User: The target is Ribonuclease P/MRP protein subunit POP5 from Ogataea.

Target sequence: MVRLKSRYILFEIIYPEPAEFFYRSRKDAILALHRPCDAKITPKLLVQEIKTALQNNFGDYGLSMAVSLSIKYFSNRTSTGIIRIHRDNVRYIVAALTLIRQLRGQDVIIKCSAVSGSIKKCEDKAIELSKQLMVDVNLLELFEDEDEK

Starting minibinder: DDEMEKILKKPVLSKLPSQALRLPIAAENIYAIEDPEDAQELLKEIARRLNLNYTVSRGKSSSERSISFELDKDGFRIVMSDGSDVFIFTFKPQ

A model of the two together, with the target as the first chain:
Amino acid sequence: MVRLKSRYILFEIIYPEPAEFFYRSRKDAILALHRPCDAKITPKLLVQEIKTALQNNFGDYGLSMAVSLSIKYFSNRTSTGIIRIHRDNVRYIVAALTLIRQLRGQDVIIKCSAVSGSIKKCEDKAIELSKQLMVDVNLLELFEDEDEK
Amino acid sequence: DDEMEKILKKPVLSKLPSQALRLPIAAENIYAIEDPEDAQELLKEIARRLNLNYTVSRGKSSSERSISFELDKDGFRIVMSDGSDVFIFTFKPQ
Repeated sequence: MVRLKSRYILFEIIYPEPAEFFYRSRKDAILALHRPCDAKITPKLLVQEIKTALQNNFGDYGLSMAVSLSIKYFSNRTSTGIIRIHRDNVRYIVAALTLIRQLRGQDVIIKCSAVSGSIKKCEDKAIELSKQLMVDVNLLELFEDEDEK
Repeated sequence: DDEMEKILKKPVLSKLPSQALRLPIAAENIYAIEDPEDAQELLKEIARRLNLNYTVSRGKSSSERSISFELDKDGFRIVMSDGSDVFIFTFKPQ
């Protein structure tokens, strides 16, 4: 009997800037890419959006790839989540996430930041991404505030 | 040679930036899938749904798994290596 293996996908929701692409500073660019998402975006909505993308792009066959799909973690504040899916279906879920163009009428790009057989590795990557954001913001603030003679 | 500054300063990016960001992120998403044939197939599918013209070619072998992006007068390129084979997707501006 073959043991079924799960994979975990760490994803981030990115809101591209539609009107102005000349950021005034590196800090502004970093903050724009990591903004909180709409509070009405829930794990239930995300599962449905993924299933809709699978159906629209791959038909009933694609939709069948979402049978074991679940969201193990999602935070609107960080626009970050973790999906659990069967190993053999990972590619269809990654494709669906890539093909989603809007959430609640807002343009989005969904980035898959890690794919792993261990939810711990996805959690560690999420912490690493948050730490890197904090380092970048703090360095920018230090340079803006420090003027030594 | 700051590629980010070159991208940010382009004068006609008002509609292209969301598409320009989508292709690199799509490539990274697909690169997370370990099988390079699956990665190529999905990138082609995504390019078709975005109505983008592209060509695929092979580069020299690489000893390290990597992904990179190049922008020049000939177009936008996604260069992917699986640690042996290198695949180059070239998207020309319309």

Advisor: All structures and binding outcomes here are computed predictions, not laboratory measurements.

User: Is it correct to say that the P17->M variant outperforms the starting design?

Advisor: No, it is predicted to underperform. The binder's loop residue P17 only grazes target F21, and with methionine the complex cannot be modelled reliably. So slight a contact hardly explains this, though proline's rigidity may help shape the loop.

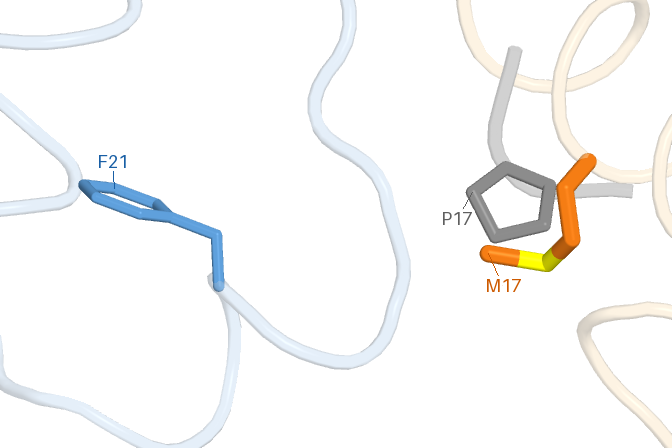
P17->M near target F21, with the old side chain gray, the new one orange and target residues blue. These views use one predicted model apiece and draw its polar contacts as dashes; the text goes by what most predictions agree on, which may be fewer bonds.

User: What's K10->V/R22->N likely to do to binding?

Advisor: Likely diminish it greatly, and no dependable binding arrangement emerges. Binder K10 has no steady contact, but R22, in helix 2, lies against target R101 and I109 and hydrogen-bonds to the backbone of I100 and V108. Asparagine may be too short to replace it, although the two mutations are not separated.

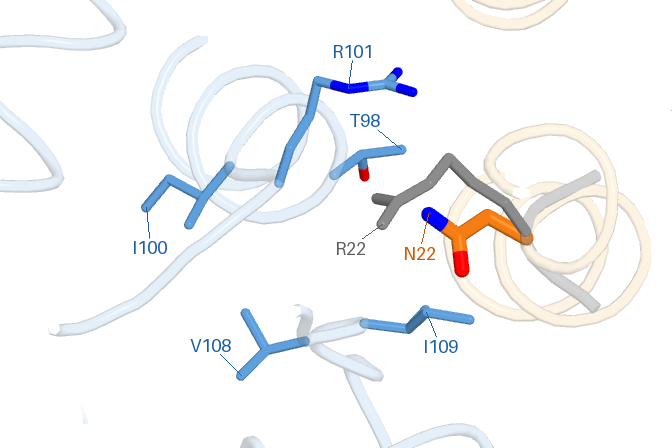
R22->N laid onto the earlier pose, with target T98, I100, R101, V108 and I109.

User: Should I prioritize L13->H/L50->T when choosing which binders to make?

Advisor: No, predicted binding falls. Binder loop position 13 has no steady contact either way, while helix 3 position 50 loses a faint touch on target R101. The binder shifts, and its R22 loses the hydrogen bond to target I100. These leucines may support the binder's fold, which polar replacements could loosen.

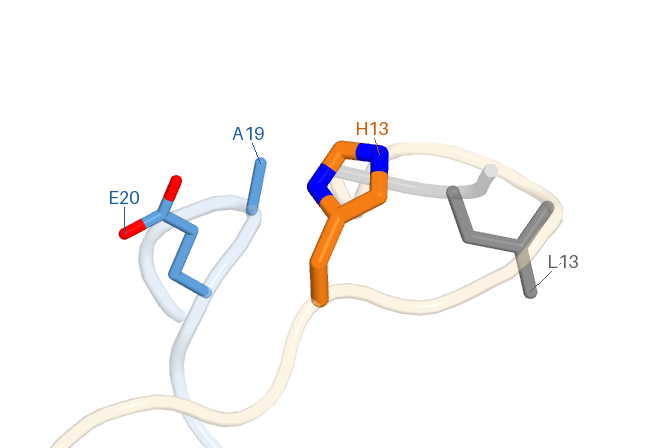
L13->H near target A19 and E20, with the old binder laid onto the new pose.

User: Does L13->F/A26->M/I30->K outperform the running best?

Advisor: No, it is predicted to do far worse, with no trustworthy placement on the target. Of the original binder residues, only A26 in helix 2 reaches the target, just brushing T98. Added bulk or a charge at position 30 could disturb how that helix sits, but the cause is unresolved.

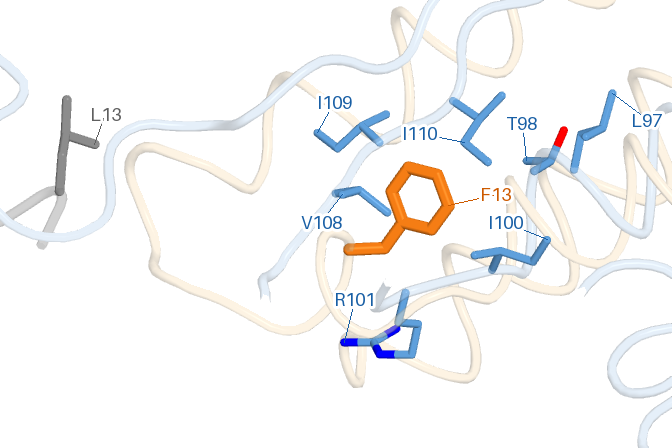
L13->F laid onto the earlier pose, with target residues including L97, T98, I100 and I109.

User: What's K9->R/R49->S likely to do?

Advisor: Likely little to binding, so the starting design stays. Binder position 9, in helix 1, makes no steady contact. R49, in helix 3, hydrogen-bonds to target N57 and rests against L99, and serine gives up both. The pose shifts, and binder E28 loses its salt bridge to target K111. These contacts appear dispensable here.

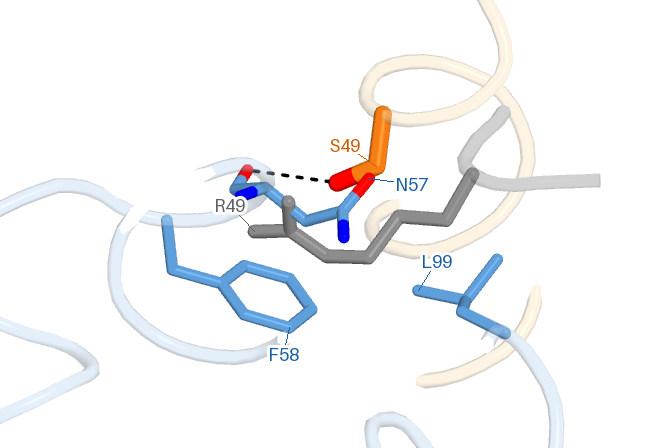
R49->S near target N57, F58 and L99, with the old binder laid onto the new pose.

User: Should I prioritize A32->G/I33->V?

Advisor: Yes, predicted binding rises, and this becomes the running best. Both mutations trim helix 2. Glycine drops a light contact with target V115, and valine keeps target V94 but, in this model, not R91. The binder resettles, bringing its L42 onto target L99, while its R22 and R49 each lose a backbone hydrogen bond and I46 leaves target T98. Smaller side chains may let the helices seat better, though neither mutation is tested alone.

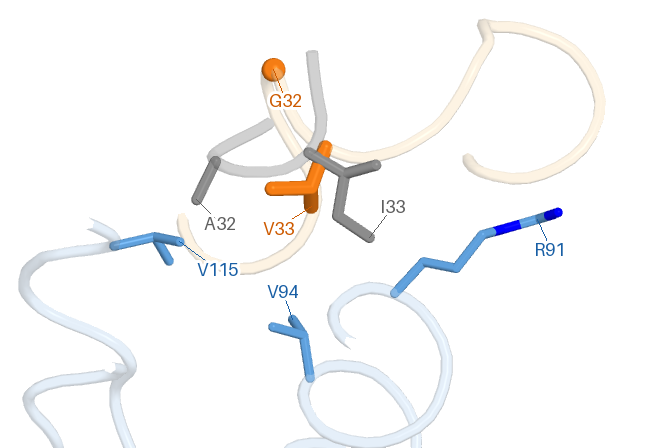
I33->V and A32->G with target R91, V94 and V115.

User: Is it correct that P17->K/R22->Y/G32->E outperforms the running best?

Advisor: Yes, it is predicted to, and all three mutations carry forward. Binder K17 gains contact with target A19, and E32 with V115. Y22 keeps arginine's packing against target R101 and I109 and hydrogen-bonds to the backbone of T98 instead of R101 and V108. Tyrosine plausibly offers enough bulk without placing a positive charge beside R101.

The pose also moves: binder L8, L21 and E34 meet target Y23, P16 and R91 respectively, while binder S18 and Q19 lose hydrogen bonds. The credit belongs to the set.

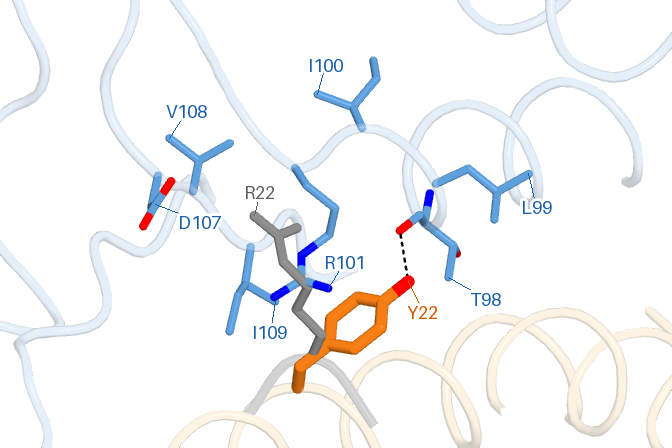
R22->Y with target residues including T98, R101, V108 and I109.

User: What's Y54->M likely to do to binding?

Advisor: Likely enhance it, making this the running best. Binder position 54, in strand 1, has no steady target contact with either residue. Elsewhere, binder L42 gains packing against target A95 and L99, while I46 leaves L99 and L8 leaves Y23. The effect seems indirect, perhaps through internal repacking that adjusts helix 3.

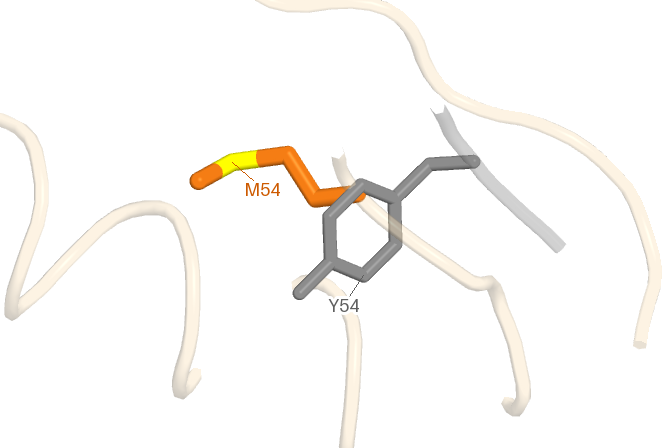
Y54->M, with no target residue close enough to draw.

User: Should I prioritize K10->S/V56->P?

Advisor: There is no particular reason to; predicted binding is about unchanged, and the running best stays. Binder loop position 10 and strand 1 position 56 have no steady target contact before or after. Proline often disrupts strands but appears tolerated here.

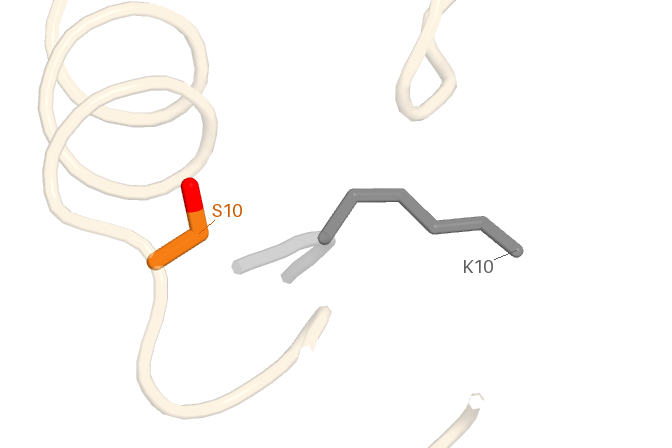
K10->S with the old binder laid onto the new pose and no target residue close enough to draw.

User: Does K10->S/T90->S outperform the running best?

Advisor: No, predicted performance is on par, so it is not kept. Neither serine engages the target, and the one in strand 4 merely removes a methyl group. Binder L8 regains target Y23 without evident benefit.

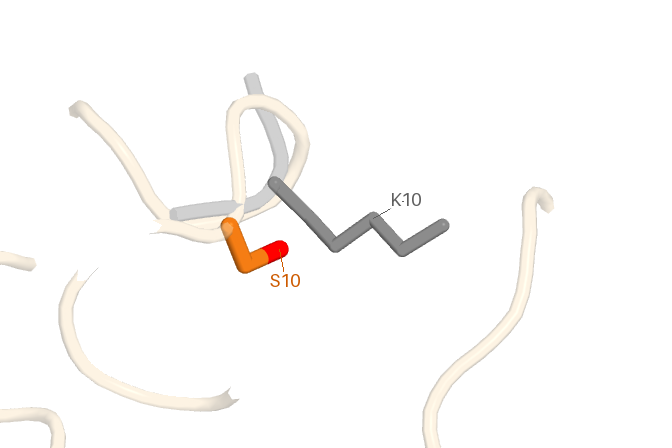
K10->S, with no target residue close enough to draw.

User: What's S14->P/R77->N likely to do?

Advisor: Likely nothing much to binding, and the running best stands. The pose shifts, but binder loop position 14 and strand 3 position 77 make no steady target contact in either form, which may explain the tolerance.

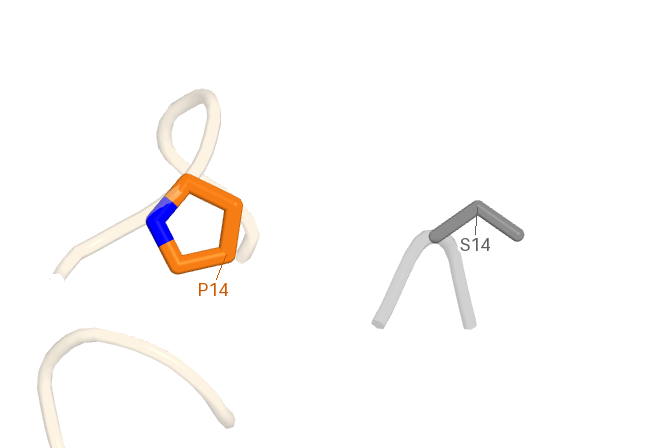
S14->P with the old binder laid onto the new pose and no target residue close enough to draw.

User: Should I prioritize I30->S/R49->K/K60->E?

Advisor: No, predicted binding falls sharply. Binder K49 preserves the hydrogen bond to target N57, and loop position 60 makes no steady contact. S30 loses isoleucine's slight touch on target V94, and the binder moves, its L42 reaching target T98. These small differences do not explain the drop. I30 may help anchor helix 2, since both variants replacing it fare very poorly, but each carries other mutations.

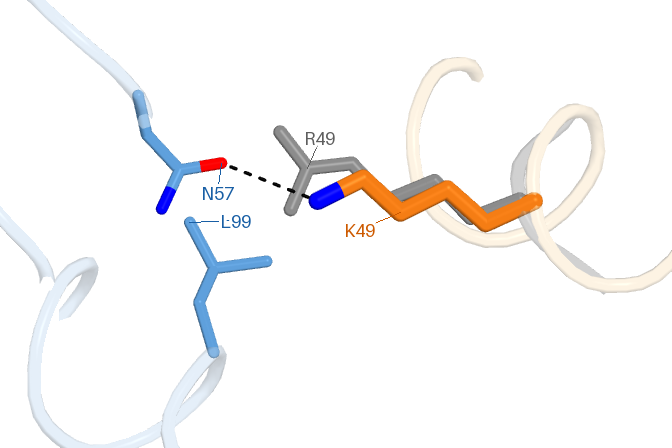
R49->K near target N57 and L99, with the old binder laid onto the new pose.

User: Is it correct that V33->L outperforms the running best?

Advisor: No, it is predicted to underperform by a wide margin. In the running best, binder V33 nestles among target R91, V94 and V115. Leucine keeps the first two but loses V115, and neighboring binder E34 loses its packing and salt bridge with R91. This single mutation suggests that shape matters: the site seems to suit compact valine over leucine, which branches farther from the backbone.

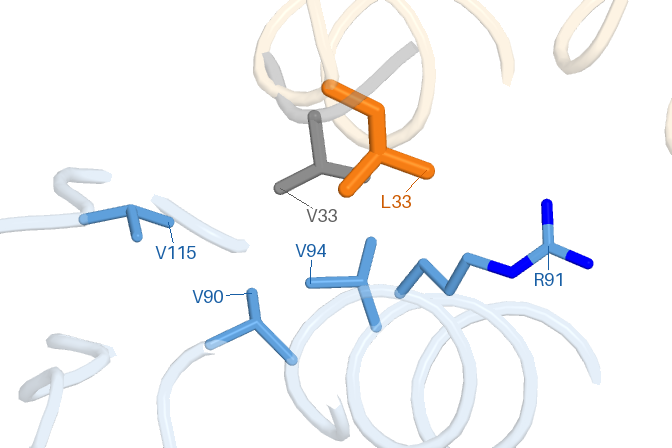
V33->L with target V90, R91, V94 and V115.

User: What's K17->D/L42->M/R49->M likely to do to binding?

Advisor: Likely diminish it. Binder position 17 has no steady contact in either model. In helix 3, M42 covers target A95 and L99 as leucine does, while M49 trades the hydrogen bond to target N57 for contact with L99. The pose shifts. Since the earlier serine variant tolerates losing that bond, the contacts point to no clear cause.

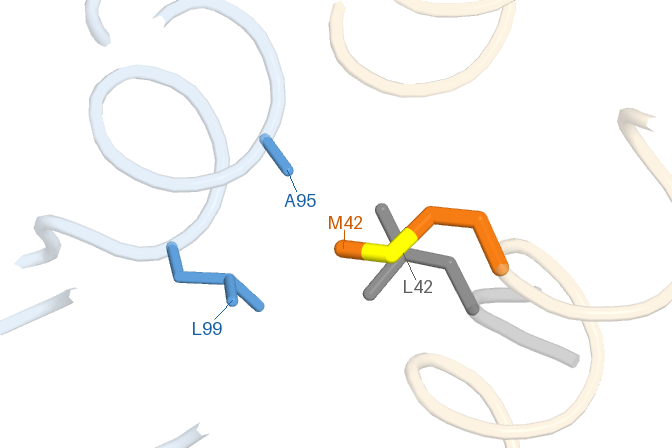
L42->M with target A95 and L99.

User: Should I prioritize S18->K?

Advisor: Not especially; predicted binding stays about level, and the mutation is not kept. Where serine has no steady contact, this binder loop lysine forms a salt bridge with target D107, and binder K17 gains contact with target Y23. A charge pair at the rim may earn little because water competes for both partners.

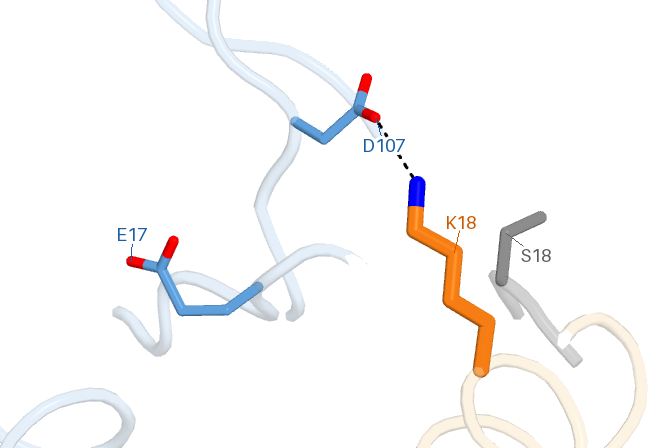
S18->K with target E17 and D107.

User: Which design is best overall, and what does this target want?

Advisor: The best carries P17->K/R22->Y/A32->E/I33->V/Y54->M relative to the start. It is predicted to bind far better, with a confidently modelled interface.

Its sequence: DDEMEKILKKPVLSKLKSQALYLPIAAENIYEVEDPEDAQELLKEIARRLNLNMTVSRGKSSSERSISFELDKDGFRIVMSDGSDVFIFTFKPQ

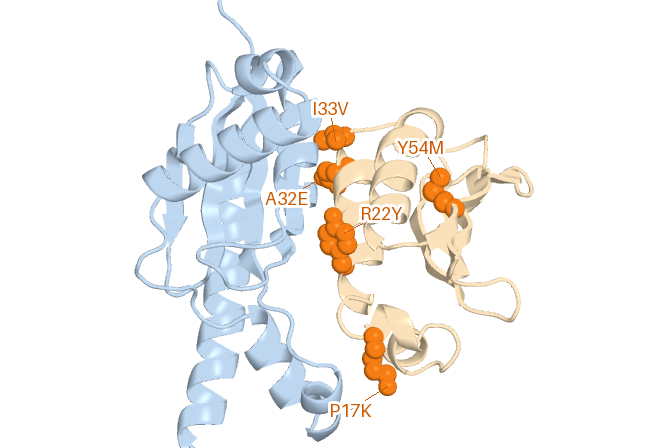
The whole final complex, target pale blue and binder pale orange, with side chains that differ from the start as orange spheres.

The predictions favor binder helix 2 lying along the target's I109 to C112 strand. Hydrophobic binder L21 and I25 cover target I109, with I25 also reaching K111. Binder N29 supplies an amide that hydrogen-bonds to target T98 and the backbone of I110 and C112, though it is never varied. At binder position 22, they favor a large, uncharged side chain such as tyrosine beside target R101, on evidence from combined mutations.

They also favor compact valine at binder 33 against target R91, V94 and V115, acidic E34 pairing with target R91, and hydrophobic L42 over target A95 and L99. Methionine at binder 54 appears to help indirectly, while binder R49's bond to target N57 looks optional.

Above all, the predictions argue against leucine at binder 33. More tentatively, they disfavor shortening residue 22, enlarging A26, or replacing L13, I30 or L50 with polar residues, and they show no reward for an extra salt bridge to target D107.